The target is an EcoRII C-terminal domain-containing protein from bacteria, of the type II restriction endonuclease family: MLWMNQEERLFRRLERHIVEKRLRDGFLNDEATDVDGFIKFSLSIQNRRKSRAGYALENHIEEIFIQNKILYNREARTENKSKPDFIFPHIDNYLDFDYPAKYLNMLAAKTTCKDRWRQILTEADRIPEKHLLTLEPGISENQTNEMIVQNVKLIVPSSLKESYTERQRSWLMNLNEFISILSRKQTIKIP

The starting design is a 94-residue minibinder: SKEKIEKQKKILIEILEDDKEEIETLLKLAEKLKKGDKKLYTKLLKKMLKVADKLIERVKEAKTKEEVKKVLKQVNEFSQFLQSVKREVESLLQ

The two are predicted to dock like this:
Amino acid sequence: MLWMNQEERLFRRLERHIVEKRLRDGFLNDEATDVDGFIKFSLSIQNRRKSRAGYALENHIEEIFIQNKILYNREARTENKSKPDFIFPHIDNYLDFDYPAKYLNMLAAKTTCKDRWRQILTEADRIPEKHLLTLEPGISENQTNEMIVQNVKLIVPSSLKESYTERQRSWLMNLNEFISILSRKQTIKIP
Amino acid sequence: SKEKIEKQKKILIEILEDDKEEIETLLKLAEKLKKGDKKLYTKLLKKMLKVADKLIERVKEAKTKEEVKKVLKQVNEFSQFLQSVKREVESLLQ
């Protein structure tokens, strides 16, 4: 787990300067509804921020998805004010009700869970089985039993499986298994 | 189907309305920023309210699946940018 470093704070200040310059110079057609110009501007800022932003765990997982050619959207907004950490294969598919829900997946990433894993139960209504990746060793059997009841599938790195009981390990999933499920779903042509 | 397209458009409008609520909250938070940052983020957030309203219009005007798909991408990009702005404002208040 890595915290935001000093380079990231400086990068945010450079972005501030770019935003200030753009606002001071005016967007072309500031009052004329230049939505396309604003979206292009926002994409350039976001692309810079994504390489520097946020949670180290989500960043590492995203890199793994890229290396394995997994299609995804990160932190996309959905219904009911929810924002799942990852949606597969894309938010476009999630919001398209002609797209079969069985080919959709979501993943929440939490360095530690405690009781906060329950927050994911209300995310992504179209996806009944929630996947949760954690780095927390030795979550109690009471907690994982509740996850099973609530249709939450727990993913832990293989190196942490030894901290779980034999009963838990028979149910747990590692990240490679999750990637295989995604990859298989994403290579299937949908009629 | 028309029913599925209208459902998709309804959700997109819901997302944009939720984004507008968040922008209003961020405008109040931006009042607590230092003078230079306050001016910058207040201007940016007010511009974003106007963009959100125009995106709502685009969602309402979209009639075909392809038109909705195009505006959906714009809504998603807008919402993600809003999250970046939120993180920056909150970081500056710490």

Three binder helices cover the site. Helix 1 lies along the target's Arg77 to Lys81 loop and the patch around Leu95 and Phe97. Helix 2 covers the target's hydrophobic Val35 and Phe38, while helix 3 meets both that surface and the charged loop. All structures and outcomes here come from computation, and none has been checked at the bench. Each design is made from the best so far, called the reference, and compared with it. Replacements are always in the binder.

## Design 1: Ser84Gln

Ser84, in helix 3, touches the target's Arg49 and hydrogen-bonds to it through its own backbone. What is the expected effect of Ser84Gln on binding?

Essentially none is expected, so the starting design remains the reference. Glutamine still rests against Arg49 but lacks the hydrogen bond.

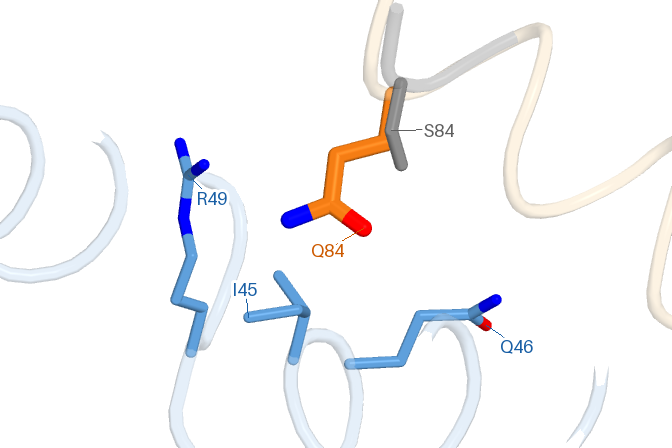
Ser84Gln, with the old side chain in gray, the new one in orange, and target residues Ile45, Gln46 and Arg49 in blue. Dashes in these pictures mark polar contacts in a single prediction; some don't hold up in repeat predictions, and the text doesn't count them.

## Design 2: Gln83Asn

Gln83, in helix 3, touches and hydrogen-bonds to the target's Lys83. How does Gln83Asn affect the thermodynamic favorability of binding?

It is predicted to rise greatly, and this design becomes the reference. Asn83 hydrogen-bonds to the target's Arg77 and the backbone of its Glu75. The binder's Gln80 also reaches that backbone, and its Leu82 meets Arg77. Shortening the side chain by one carbon apparently places the amide where it fits the loop better.

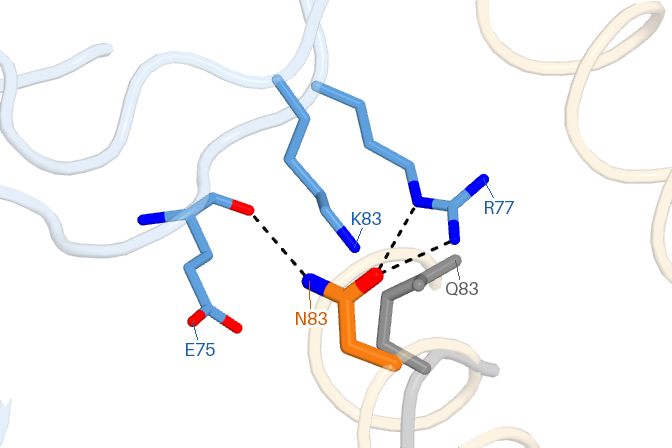
Gln83Asn beside target residues Glu75, Arg77 and Lys83.

## Design 3: Lys47Val

Lys47, in helix 2, lies against the target's Phe38 and hydrogen-bonds to its Phe27 backbone. Should the Lys47Val variant keep, gain or lose binding?

It is predicted to keep it, and the reference stands. Valine contacts the target's Phe27, Leu28 and Phe38, so hydrophobic packing may offset the lost hydrogen bond.

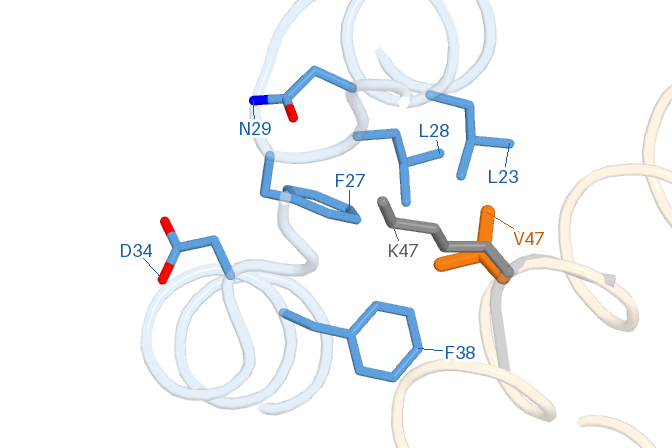
Lys47Val among target residues including Phe27, Leu28 and Phe38.

## Design 4: Glu14Lys + Lys47Gly + Ser84Asn

Glu14, in helix 1, touches the target's Glu79 and hydrogen-bonds to its Asn80 backbone. Lys47 meets the target's Phe27 and Phe38, while Ser84 grazes its Gln46 and Arg49. How does Glu14Lys + Lys47Gly + Ser84Asn change affinity?

Predicted affinity falls, and the design is set aside. Lys14 finds no lasting partner, Gly47 only brushes the target's Leu28, and Asn84 stays marginal. The binder's Leu44 also leaves Phe38. Lost contacts at positions 14 and 47 are plausible causes, as is glycine's tendency to destabilize helices, but the effects cannot be separated.

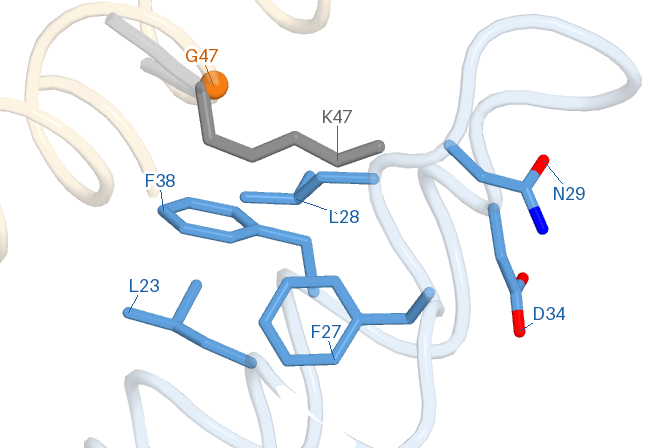
Lys47Gly among target residues including Phe27, Leu28 and Phe38.

## Design 5: Ser84Gln

With Asn83 now beside it in the binder, Ser84 only skims the target's Gln46 and Arg49. What effect should Ser84Gln have in this setting?

No appreciable effect on binding is expected, and the reference is unchanged. Glutamine settles against Gln46, a contact that seems to add little.

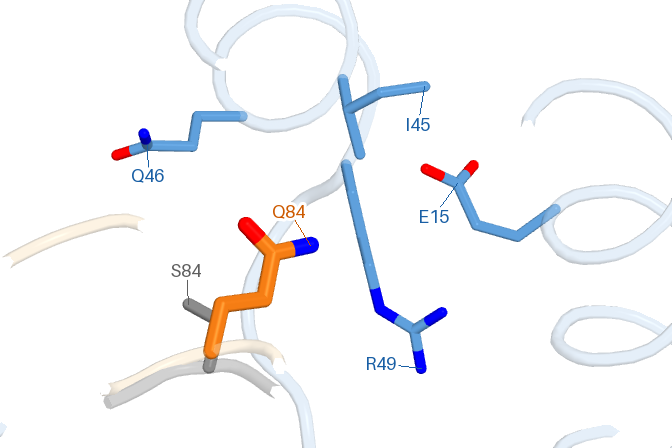
Ser84Gln with target residues Glu15, Ile45, Gln46 and Arg49.

## Design 6: Ser84Ala

Ser84Ala removes the hydroxyl from the same serine, near the target's Gln46 and Arg49. What happens to the favorability of binding?

It is computed to be about the same, so serine stays. Alanine makes only glancing contact with Gln46, and the result suggests that the hydroxyl is dispensable.

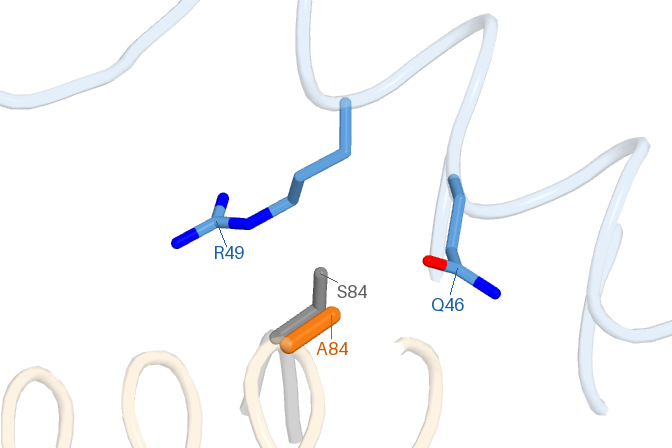
Ser84Ala near target residues Gln46 and Arg49.

## Design 7: Gln8Tyr + Lys54Asn + Leu82Tyr

Gln8, in helix 1, touches the target's Leu95 and hydrogen-bonds to its backbone. Lys54, in helix 2, rests on the target's Val35, and Leu82, in helix 3, on its Arg77. Does Gln8Tyr + Lys54Asn + Leu82Tyr keep, gain or lose binding?

A large loss is predicted, and none of the three is retained. Tyr8 shifts to the target's Asp96 and Phe97, Asn54 trades Val35 for a hydrogen bond to the target's Thr33 backbone, and Tyr82 scarcely reaches Arg77. The binder's Lys4, Ile15 and Leu40 lose contacts too. The bulky rings may disturb the fit, though no single replacement can be blamed.

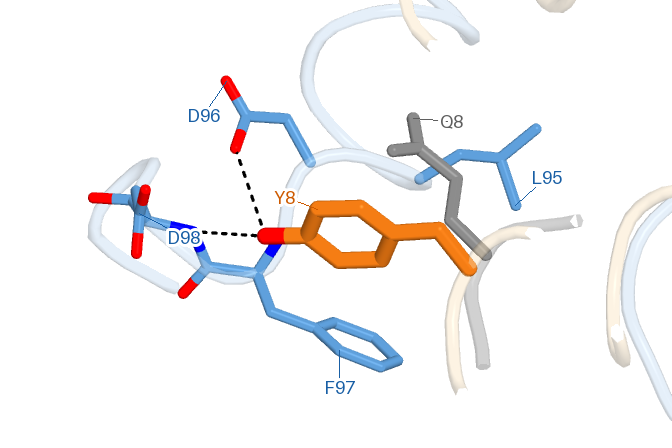
Gln8Tyr beside target residues Leu95, Asp96, Phe97 and Asp98.

## Design 8: Leu72Tyr

Leu72, in helix 3, sits against the target's Asp92 and Leu95. How does Leu72Tyr change affinity?

It sharply lowers predicted affinity and is discarded. Tyrosine touches the same residues, so the contacts alone do not explain the drop. Perhaps its broad, rigid ring fits this space poorly.

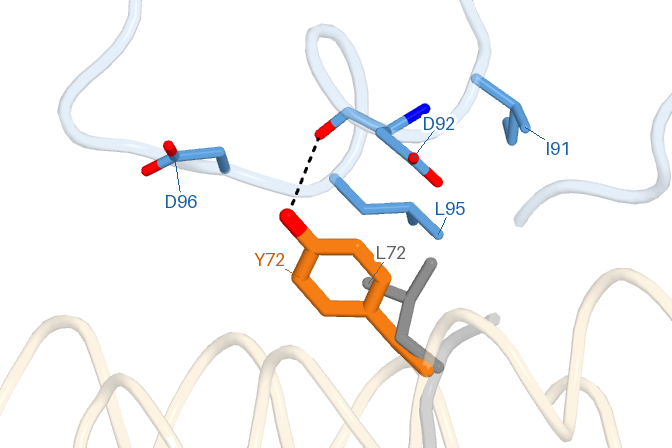
Leu72Tyr with target residues Ile91, Asp92, Leu95 and Asp96.

## Design 9: Leu72Met + Ser84Gln + Lys86Glu

In helix 3, Leu72 contacts the target's Asp92 and Leu95, Ser84 grazes its Gln46 and Arg49, and Lys86 has no stable partner. What is the expected effect of Leu72Met + Ser84Gln + Lys86Glu?

Binding is expected to strengthen, and all three enter the reference. Met72 keeps leucine's partners, Gln84 lies against Gln46 and Arg49, and Glu86 forms salt bridges with the target's Arg77 and Lys83, although the binder's Glu22 loses its bridge to Arg77. An acid facing this basic loop is an attractive explanation, especially as Ser84Gln alone is neutral, but neither Glu86 nor Met72 is tested separately.

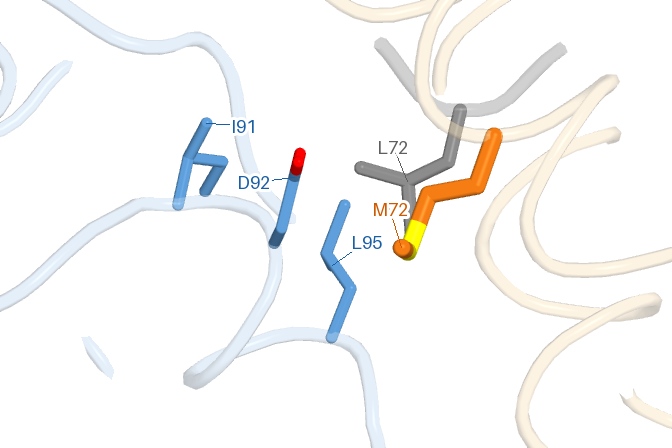
Leu72Met with target residues Ile91, Asp92 and Leu95.

## Design 10: Ser91Ala

Ser91, near the end of helix 3, lightly touches the target's Arg12. How does Ser91Ala affect the favorability of binding?

It is predicted to be unaffected, and the reference stands. Alanine touches Arg12 just as lightly, suggesting that little depends on this hydroxyl.

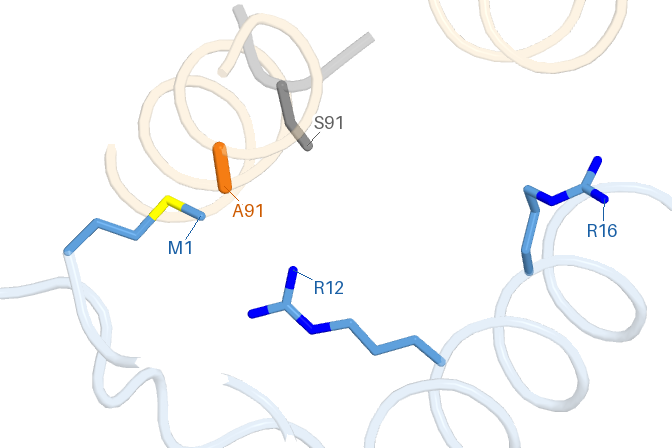
Ser91Ala near target residues Met1, Arg12 and Arg16.

## Design 11: Ile11Leu

Ile11, in helix 1, leans on the target's Phe97. Is Ile11Leu likely to keep, gain or lose binding?

It is expected to keep it, and isoleucine stays. Leucine reaches the target's Glu79 and Leu95 as well as Phe97, but the two isomers seem to serve equally well.

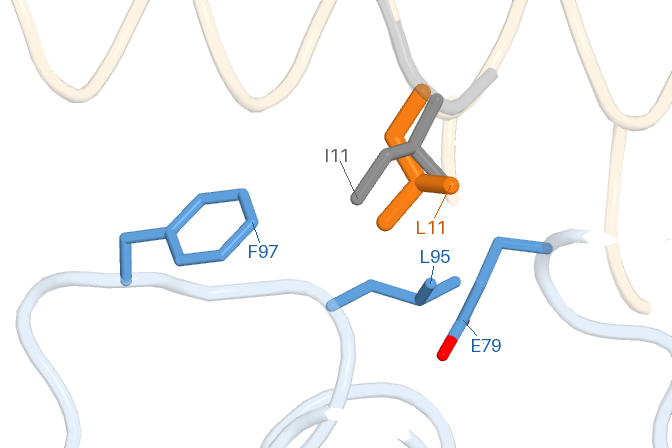
Ile11Leu beside target residues Glu79, Leu95 and Phe97.

## Design 12: Lys47Phe + Met72Tyr + Phe81Thr

Lys47 now touches the target's Phe27 and hydrogen-bonds to its backbone at Asp30 and Ala32. Met72 meets the target's Asp92 and Leu95, while Phe81, in helix 3, nestles among its Phe38, Ser42, Ile45 and Gln46. How does Lys47Phe + Met72Tyr + Phe81Thr change affinity?

Modelled affinity drops steeply, and the reference is retained. Phe47 finds hydrophobic partners, and Tyr72 adds a hydrogen bond to the Asp92 backbone. Thr81 hydrogen-bonds to Ser42 and Gln46 but no longer reaches Ile45. Tyrosine at 72 is suspect given design 8, and removing the ring at 81 may add to the cost.

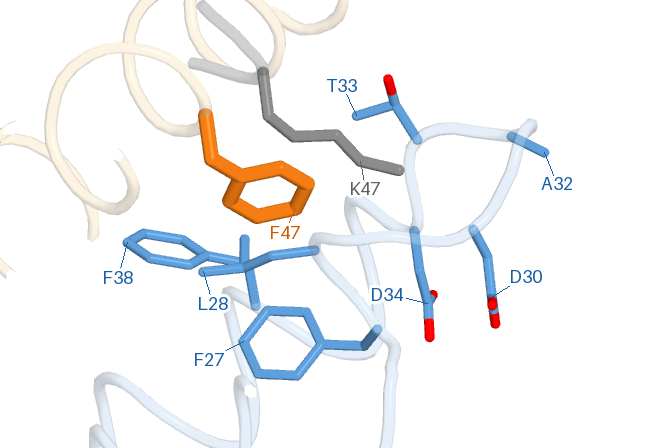
Lys47Phe among target residues including Phe27, Leu28, Thr33 and Phe38.

## Design 13: Gln8Ser

Gln8 touches the target's Leu95 and Phe97 and hydrogen-bonds to the Leu95 backbone. What effect is expected from Gln8Ser?

Predicted binding is about the same, so glutamine stays. Serine gives up the packing but preserves the hydrogen bond, which may be the more useful interaction.

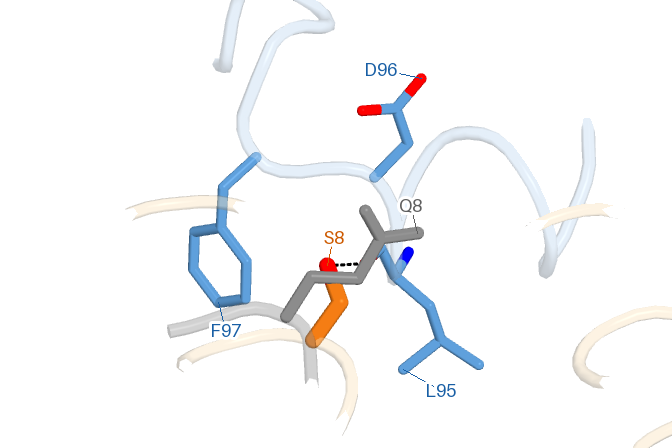
Gln8Ser beside target residues Leu95, Asp96 and Phe97.

## Design 14: Asp19Met

Asp19, in helix 1, forms a salt bridge with the target's Arg77. How does Asp19Met affect the thermodynamic favorability of binding?

It is computed to go up, making this the reference. Methionine lies against Arg77, while the binder's Glu22 regains its salt bridge to that arginine and the binder's Ser79 hydrogen-bonds to it. Arginine offers a hydrocarbon stem as well as a charged tip, so it may be better served by a nonpolar neighbor when other residues satisfy the charge.

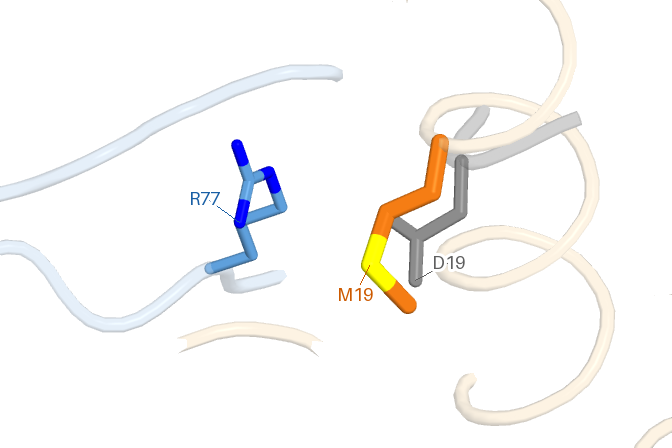
Asp19Met next to target residue Arg77.

## Design 15: Lys54Gln

Lys54, in helix 2, rests against the target's Thr33 and Val35. Should Lys54Gln keep, gain or lose binding?

It is predicted to keep it, leaving the reference as it is. Glutamine retains the Val35 contact, which suggests that the positive charge is unnecessary here.

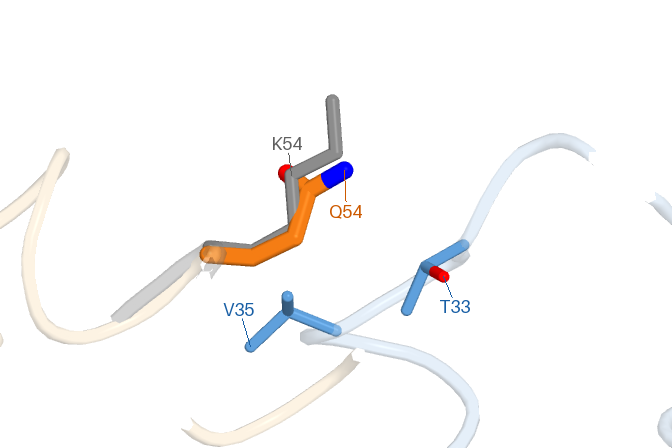
Lys54Gln with target residues Thr33 and Val35.

## Design 16: Ile11Leu

With Met19 now in the same helix, Ile11 still contacts the target's Phe97. How does Ile11Leu change affinity on this background?

Predicted affinity hardly moves, and the replacement is not adopted. Leucine again adds contacts with the target's Glu79 and Leu95, without evident benefit.

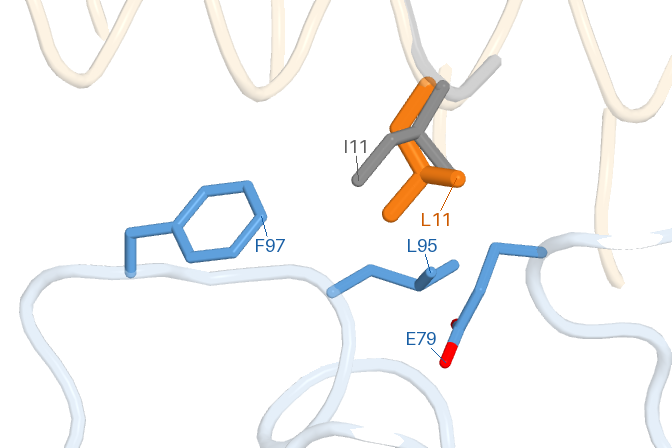
Ile11Leu with target residues Glu79, Leu95 and Phe97.

## Design 17: Leu92Lys

Leu92, at the end of helix 3, just brushes the target's Arg12. What is the expected effect of Leu92Lys?

Little or none is expected, and leucine stays. Lysine approaches the target's similarly charged Arg16, and the binder's Ser91 loses a hydrogen bond to Arg12. Water may soften both changes at this edge of the interface.

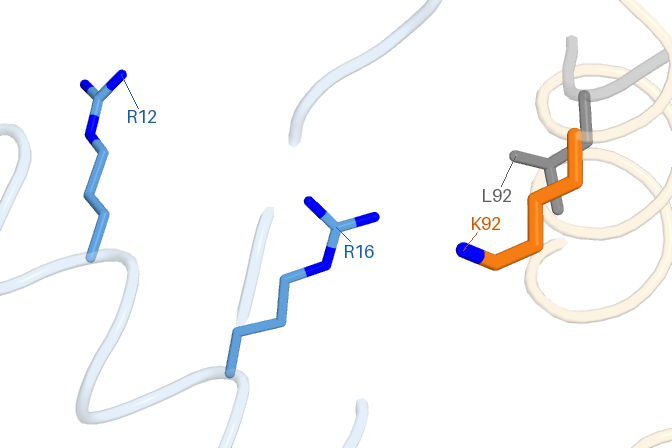
Leu92Lys near target residues Arg12 and Arg16.

## What this target wants

The best design carries Asp19Met + Leu72Met + Gln83Asn + Ser84Gln + Lys86Glu. Its interface is modelled with confidence, and it is predicted to bind far better than the starting design.

Its sequence is: SKEKIEKQKKILIEILEDMKEEIETLLKLAEKLKKGDKKLYTKLLKKMLKVADKLIERVKEAKTKEEVKKVMKQVNEFSQFLNQVEREVESLLQ

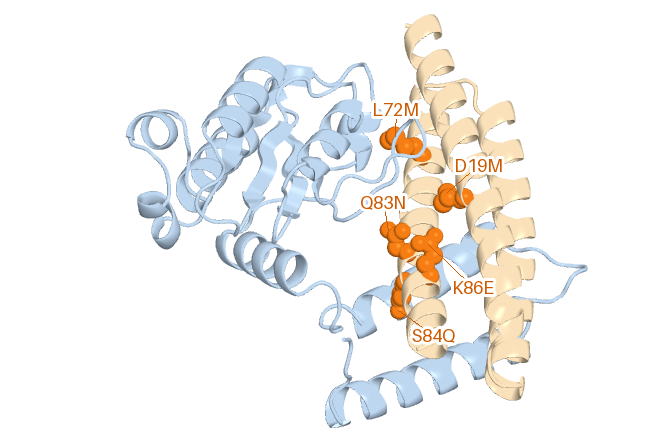
The final complex, with the target in pale blue, the binder in pale orange and the side chains that differ from the start as orange spheres.

Above all, the predictions favor a close fit to the target loop bearing Glu75, Arg77 and Lys83. On the binder, that means a short amide at 83, methionine at 19 against Arg77, and probably acids at 22 and 86 to meet the loop's positive charges.

Elsewhere, the favored designs keep leucine or methionine at binder position 72 and an aliphatic residue at 11, facing the target's Leu95 and Phe97 patch, with a side chain at 8 that hydrogen-bonds to the Leu95 backbone. They also cover the target's Phe38 with hydrophobic binder residues, including Leu44, Met48, Phe78 and Phe81, though none of these is varied alone. Binder positions 47, 54, 84, 91 and 92 tolerate the single replacements tried.

The clearest thing to avoid is tyrosine at 72. The predictions also disfavor the combinations containing lysine at 14 with glycine at 47, tyrosines at 8 and 82, or threonine at 81, although the share of each replacement remains uncertain.